# Exploring a nanobody interface with a Kingella gp18 domain protein

The target is a cyanophage baseplate Pam3 plug gp18 domain-containing protein from Kingella, possibly just one domain of it. The site combines its N-terminal loop, an acidic stretch of strand and a helix near its C-terminus.

Target sequence: MLALTLADANDFVIEAELDGAEYALHFAWNDENSYWALGLENADGVMQFEGLRICPNVDILAGLRYLDVPQGVLFCDGEPDRMAFVDERAQMIYAGADDVFV

Starting nanobody: QVQLQESGGGLVQAGGSLRLSCAASERIIKTYSIGWFRQAPGREREFLAQIDSDGKIKYYAESVKDRTTISRDNAKNTVYLEMNNLNADDTGIYFCAAQESGSAFRLENVDYWGQGTQVTVSS

Backbone model:
Amino acid sequence: MLALTLADANDFVIEAELDGAEYALHFAWNDENSYWALGLENADGVMQFEGLRICPNVDILAGLRYLDVPQGVLFCDGEPDRMAFVDERAQMIYAGADDVFV
Amino acid sequence: QVQLQESGGGLVQAGGSLRLSCAASERIIKTYSIGWFRQAPGREREFLAQIDSDGKIKYYAESVKDRTTISRDNAKNTVYLEMNNLNADDTGIYFCAAQESGSAFRLENVDYWGQGTQVTVSS
Repeated sequence: MLALTLADANDFVIEAELDGAEYALHFAWNDENSYWALGLENADGVMQFEGLRICPNVDILAGLRYLDVPQGVLFCDGEPDRMAFVDERAQMIYAGADDVFV
Repeated sequence: QVQLQESGGGLVQAGGSLRLSCAASERIIKTYSIGWFRQAPGREREFLAQIDSDGKIKYYAESVKDRTTISRDNAKNTVYLEMNNLNADDTGIYFCAAQESGSAFRLENVDYWGQGTQVTVSS
């Protein structure tokens, strides 16, 4: 499992190697509706999706695996308000295809 | 005792490219996240990019992501910042910074600062 440490900013990008491939995760705070929006670029820099609302404790990539996205599970542990990641009340976690959940 | 040392600043033409180096002690390169901030005259320090201690995760300010690359060379104990398509707004002092891994990337969490290197972009 990989835990992502997020920046104290309204907009930022994380480049991470997930299951041996590079992805770019775009985080943008939607101040009007108070949620974090997620976008993802594949290794070629092609945006696969954007503007996806991050909700807690769900498989964020469910229903998106027809795109060029990681095959594991990306989820948010905790409620993702504006300061939750900085305050460590929430955490973005990636569980790879080879992870054992026993 | 100098923990972080920047190099590679100077005068650059608009549209040009820049490669800055941050030499760090072996202890810092192995255990800290290392990144770059910049400060334009009359403005606050601005986060640009950061790379974690094992190099697997890189972080970028959205505004510079499309023209900026951060990388590390563990054999040389050095972190690099490359920026392309420079313009006058890129003029400022560029600082290397180190903070503990697992902490949010913010000014209050920086444990070590370099002395800074001036970058000036001319038209």

All structures and outcomes here come from computation, and no affinity has been measured. Residues are numbered sequentially along each chain, not by an antibody scheme. Each mutant is compared with the parent sequence, meaning the best design so far.

## 1. What does K58N+G102K do to the binder?

This mutant is predicted to bind much more weakly. In the parent sequence, Lys58 in CDR2 hydrogen-bonds to target Glu15, backbone to backbone, while Gly102 in CDR3 only grazes target Thr5 and Glu88. The mutant cannot be placed reliably on the target, and neither change can be blamed alone.

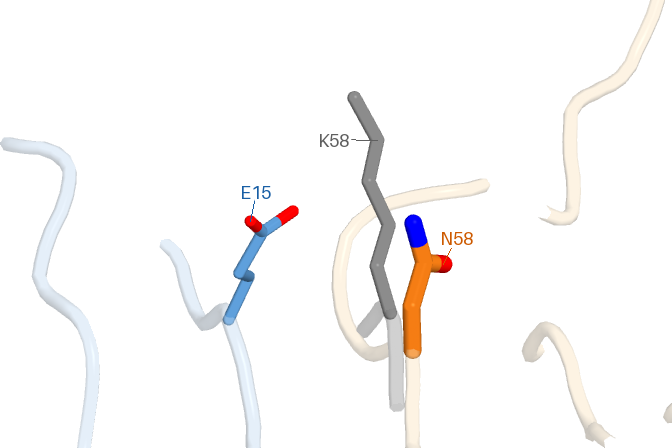
K58N beside target Glu15, with the old side chain gray, the new one orange and target residues blue. Dashes in these pictures mark polar contacts in a single prediction; the text follows the consensus of the predictions, so the two can differ.

## 2. How does G102K+F105L fare?

Predicted affinity falls. The binder's Phe105, in CDR3, rests against target Ala7 beforehand, but no dependable complex emerges afterward. Lysine may restrict a loop that needs glycine's flexibility, or leucine may fit poorly. The pair leaves both possibilities open.

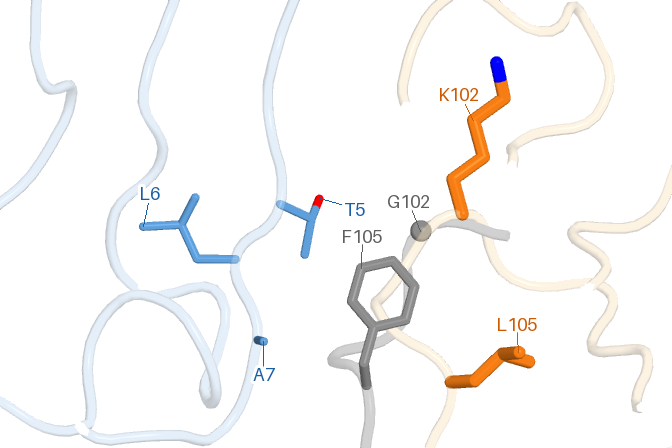
G102K+F105L with target Thr5, Leu6 and Ala7.

## 3. What follows from R106I?

Predicted affinity is about the same, and the parent sequence stays. Arg106 in CDR3 lies against target Asp8 and Val86 and forms a salt bridge with Asp8. Isoleucine keeps the packing without the charge, which suggests that the bridge adds little net benefit.

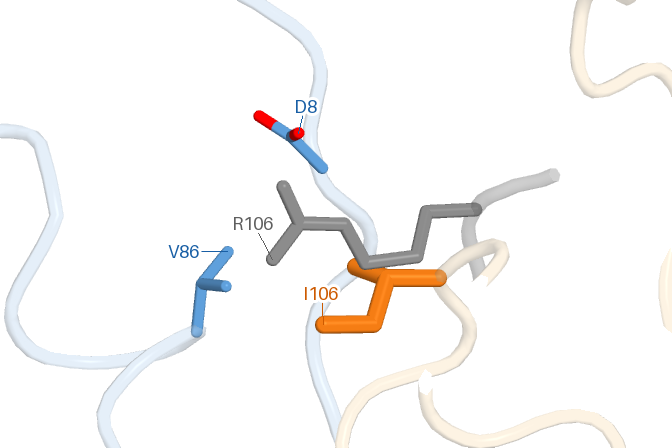
R106I with target Asp8 and Val86.

## 4. What is the effect of S103Y?

The change is computed to be unfavorable. Ser103 in CDR3 only brushes target Thr5, and with tyrosine the binder's placement becomes uncertain. There may be too little room for an aromatic ring, though no reliable contacts confirm this.

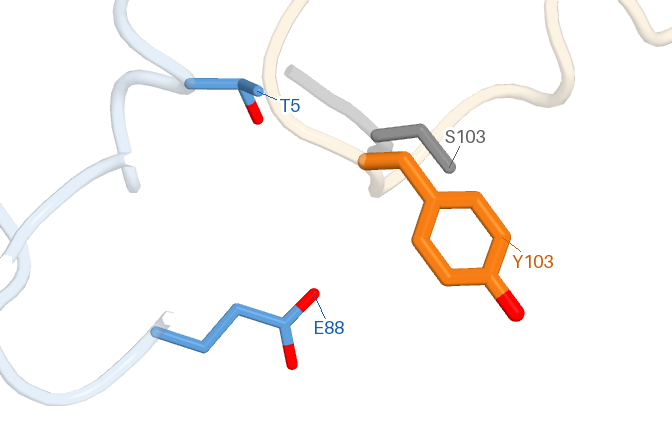
S103Y with target Thr5 and Glu88.

## 5. What happens with A104V?

The mutant is predicted to bind more weakly. Ala104 in CDR3 sits against Val86 on the target helix. Valine adds branching next to the backbone, but the modelled complex is too uncertain to explain the loss.

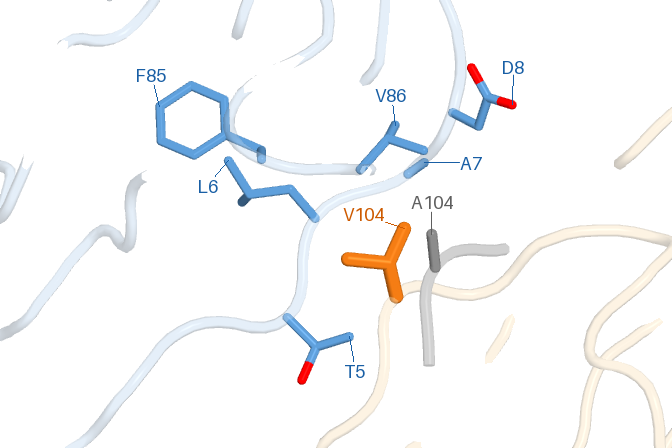
A104V with target Thr5 through Asp8, Phe85 and Val86.

## 6. How does K58F compare with the parent sequence?

Predicted affinity falls sharply, and no convincing binding arrangement remains. Phenylalanine could in principle make the same backbone bond to target Glu15 as binder Lys58. The side chain is therefore the likely cause: a neutral ring may suit this acidic strand less well than a flexible, positive chain.

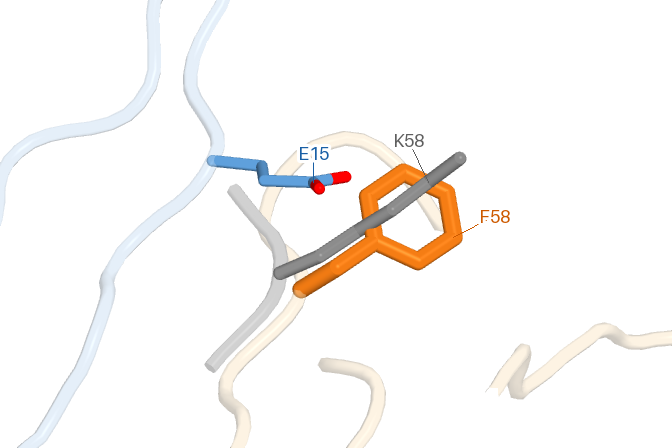
K58F beside target Glu15.

## 7. What does I57L+Y59V do?

This mutant is predicted to bind more tightly and becomes the parent sequence. In CDR2, Ile57 contacts target Leu2, whereas Leu57 also reaches target Leu4 and Ala16. The binder's Tyr59 lies against target Thr5 and Ile14 and hydrogen-bonds to the Thr5 backbone. Val59 gives up Thr5 and contacts target Phe12 and Ile14.

Elsewhere, binder Ser103 gains a hydrogen bond to target Glu88. Better hydrophobic packing plausibly drives the gain, but the credit cannot be divided between the changes.

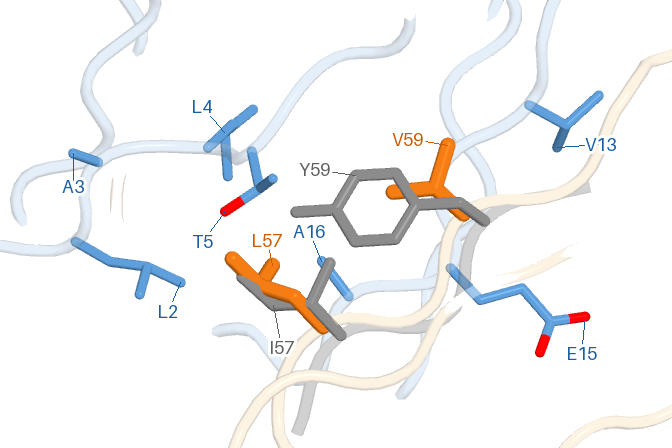
I57L+Y59V with target Leu2 through Thr5, Val13, Glu15 and Ala16.

## 8. How does the interface respond to K56S?

The change is computed to be roughly neutral and is not kept. Lys56 in CDR2 pairs its backbone with that of target Glu17, and serine does likewise. This bond apparently does not need the lysine side chain.

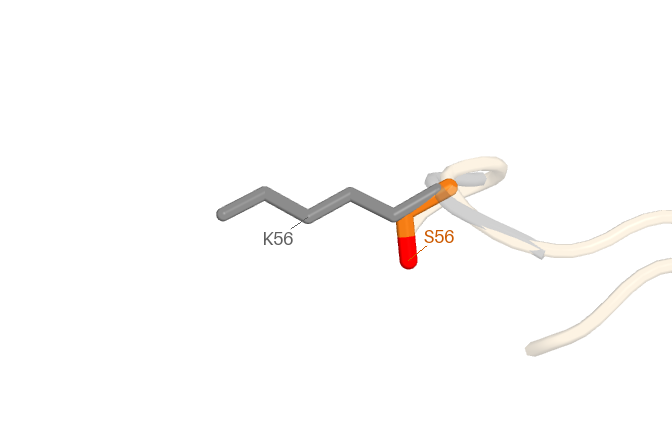
K56S, with no target residue near enough to be drawn.

## 9. What comes of Q50R?

Predicted affinity hardly moves, so Gln50 stays. Glutamine at this CDR2 position skims target Thr5, while the longer arginine settles against it. Binder Phe105 also gains a backbone hydrogen bond with target Asp8. The contacts do not explain why these additions bring no benefit.

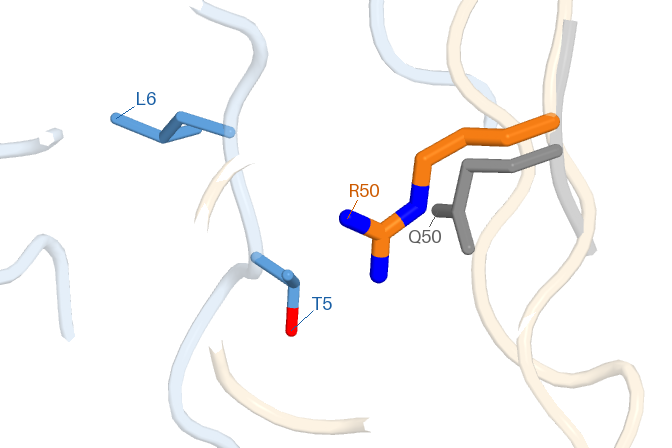
Q50R with target Thr5 and Leu6.

## 10. How does K58Y fare?

It is computed to be strongly unfavorable. Binder Lys58 pairs with the backbone of target Glu15, but the tyrosine mutant has no trustworthy placement. Together with the phenylalanine result, this suggests that aromatic rings fit poorly here, with or without a hydroxyl.

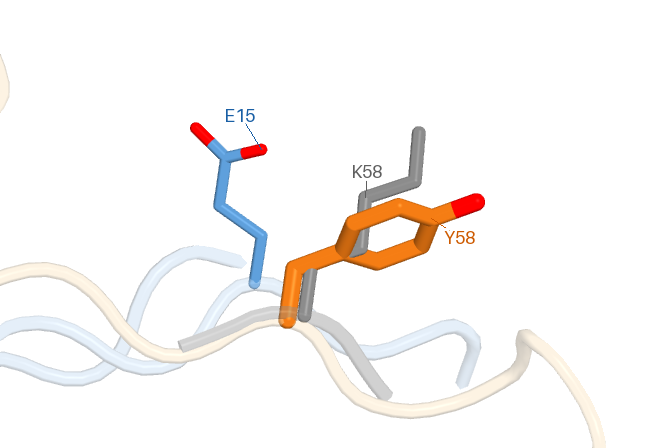
K58Y beside target Glu15.

## 11. What is the effect of A104I?

The mutant is predicted to bind about as tightly as the parent sequence, which stays. Isoleucine retains alanine's contact with target Val86 and adds target Leu6, Ala7 and Phe85, while binder Val59 picks up target Thr5. Since this larger residue is tolerated, bulk alone is a poor explanation for the valine result, although that mutant has a different parent sequence.

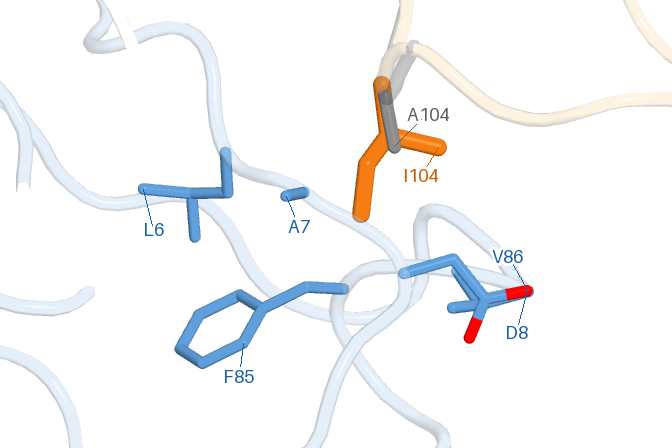
A104I with target Leu6, Ala7, Asp8, Phe85 and Val86.

## 12. What happens with K58R?

Predicted affinity rises, and the change is carried forward. Arg58 keeps lysine's backbone bond to target Glu15, lies along that residue and forms salt bridges with target Glu15 and Glu22. Its long side chain and broad guanidinium group probably reach these carboxylates better than lysine does. The gain comes despite binder Glu108 now sitting near the similarly charged target Asp8.

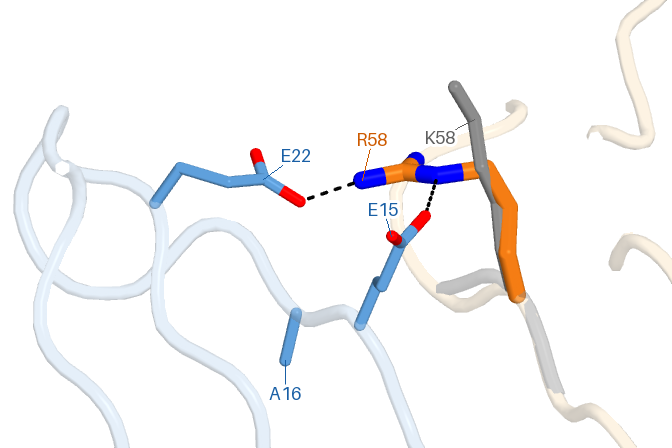
K58R with target Glu15, Ala16 and Glu22.

## 13. What follows from R58N?

The mutant is predicted to bind more weakly, so Arg58 stays. Asparagine preserves the backbone pairing and makes its own hydrogen bond to target Glu15, but loses the packing and salt bridges. Binder Glu108 no longer crowds target Asp8, which apparently fails to compensate. A short, neutral amide seems an inadequate substitute for reach and charge.

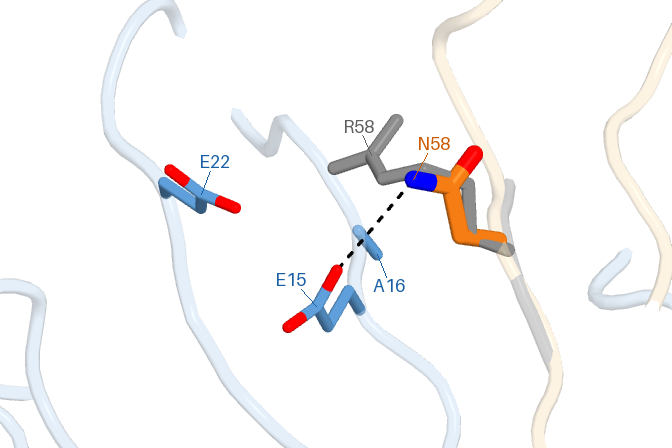
R58N with target Glu15, Ala16 and Glu22.

## 14. What does F105N do?

Predicted affinity rises greatly, making this the new parent sequence. Before the change, binder Phe105 has a backbone hydrogen bond with target Leu6. Asn105 instead uses its side chain to bond to the backbone of target Asp8, something a phenyl ring cannot do.

The surrounding interface shifts too. Binder Asp52 gains a hydrogen bond to target Thr5, and binder Val59 leaves target Phe12 and Ile14 for Thr5. Binder Ser103 trades its bond to target Glu88 for contact with target Ala7. The benefit may reflect this resettling as well as the new bond.

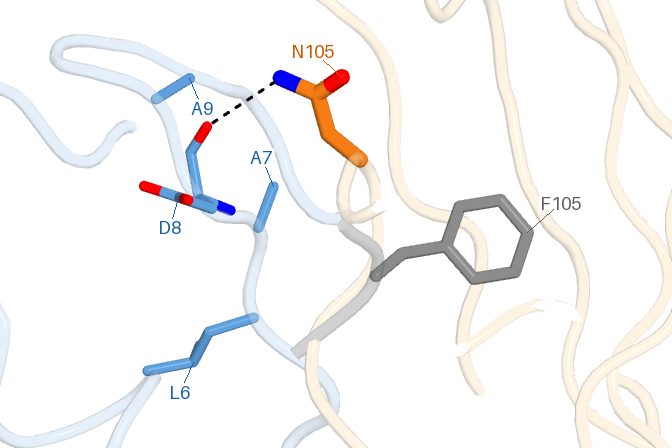
F105N with target Leu6 through Ala9.

## 15. How does the interface respond to L57D?

The change is computed to be highly unfavorable. Binder Leu57 nestles among target Leu2, Leu4, Thr5 and Ala16, whereas the aspartate mutant yields no reliable complex. Placing a carboxylate in this largely nonpolar patch probably sacrifices packing and carries a cost for shedding water.

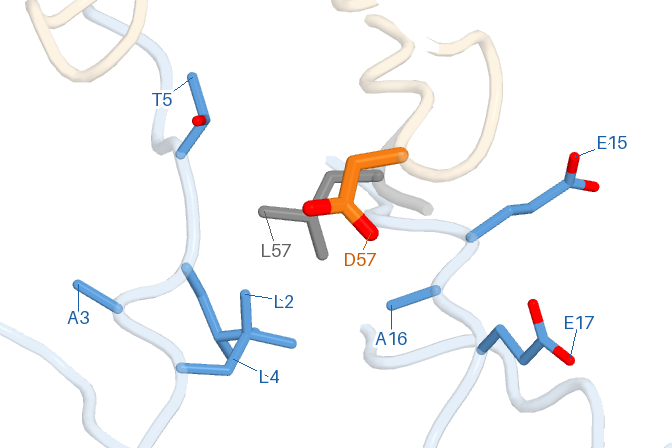
L57D with target Leu2 through Thr5 and Glu15 through Glu17.

## 16. What comes of L57D+S103R?

This mutant is predicted to bind far more weakly. Binder Asp57 loses leucine's packing and only grazes target Leu2, Glu15, Ala16 and Glu17. Binder Arg103 exchanges serine's contacts with target Ala7 and Val86 for a salt bridge to target Glu88.

Hydrogen bonds from binder Asp52, Lys56 and Ala104 to target Thr5, Glu17 and Leu6, respectively, disappear, although binder Glu62, Ala104 and Asn105 make new contacts. L57D is damaging enough alone to account for the result, so the effect of S103R remains unknown.

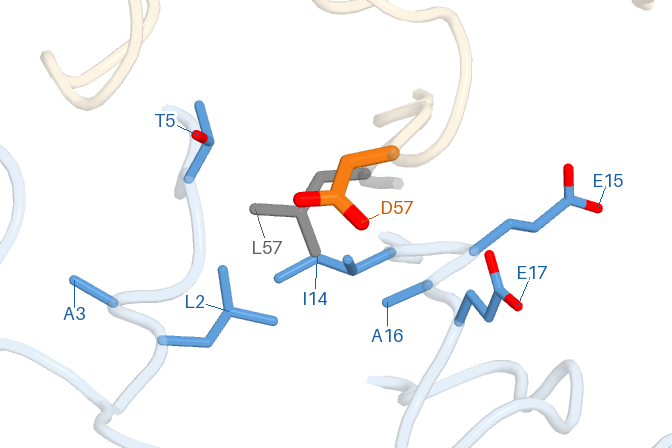
L57D with target Leu2, Ala3, Thr5 and Ile14 through Glu17.

## 17. How does S103D+N105Q fare?

Predicted affinity falls steeply. Binder Asp103 loses serine's packing against target Ala7 and Val86 and sits near target Glu88, where repulsion is likely. Binder Gln105 contacts target Ala7 and pairs its backbone with target Leu6 and Asp8, but lacks asparagine's side-chain bond.

Binder Asp52 and Leu57 also lose target Thr5, and binder Ala104 loses its bond to target Leu6. New packing by binder Val59 and Ala104 does not make up the difference. Either change, or both, could be responsible.

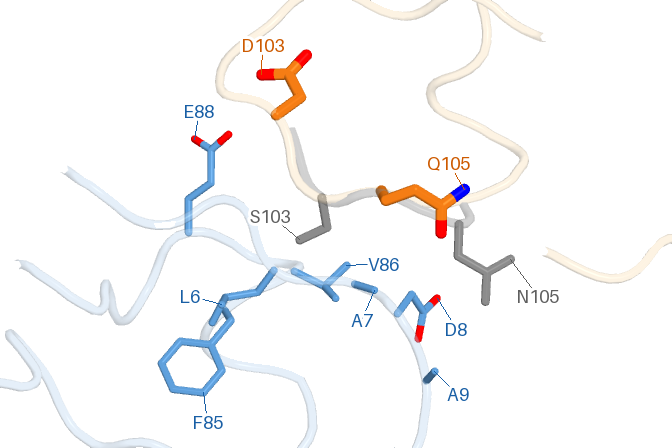
S103D+N105Q with target Leu6 through Ala9, Phe85, Val86 and Glu88.

## The resulting design

The best design overall carries I57L+K58R+Y59V+F105N. It is predicted to bind much more tightly than the starting nanobody, and its interface is modelled with confidence.

Final sequence: QVQLQESGGGLVQAGGSLRLSCAASERIIKTYSIGWFRQAPGREREFLAQIDSDGKLRVYAESVKDRTTISRDNAKNTVYLEMNNLNADDTGIYFCAAQESGSANRLENVDYWGQGTQVTVSS

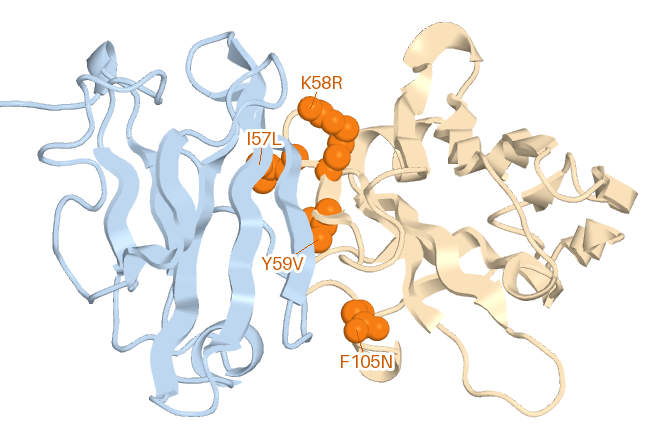
The whole final complex, with the target pale blue, the binder pale orange and side chains that differ from the start as orange spheres.

## What this target wants from a binder

The predictions favor a binder that pairs with the target strand, joining the backbones of binder residues 56, 58 and 60 to target Glu17, Glu15 and Val13. Along this stretch, they favor arginine at 58 to reach target Glu15 and Glu22, and leucine at 57, tested together with valine at 59, for the nonpolar patch around target Leu2 and Leu4. Framework Lys65 also forms a salt bridge with target Glu15, though its contribution is untested.

In CDR3, they favor asparagine at 105 to bond with the target loop's backbone. Small residues suffice at binder positions 103 and 104, and position 106 tolerates isoleucine, which preserves packing against target Asp8 and Val86.

On the binder, the predictions argue against aromatic residues or asparagine at 58, aspartate at 57, and, at least in the starting sequence, tyrosine at 103 or valine at 104. A negative charge at 103, beside target Glu88, is also suspect, although that evidence comes from a paired change.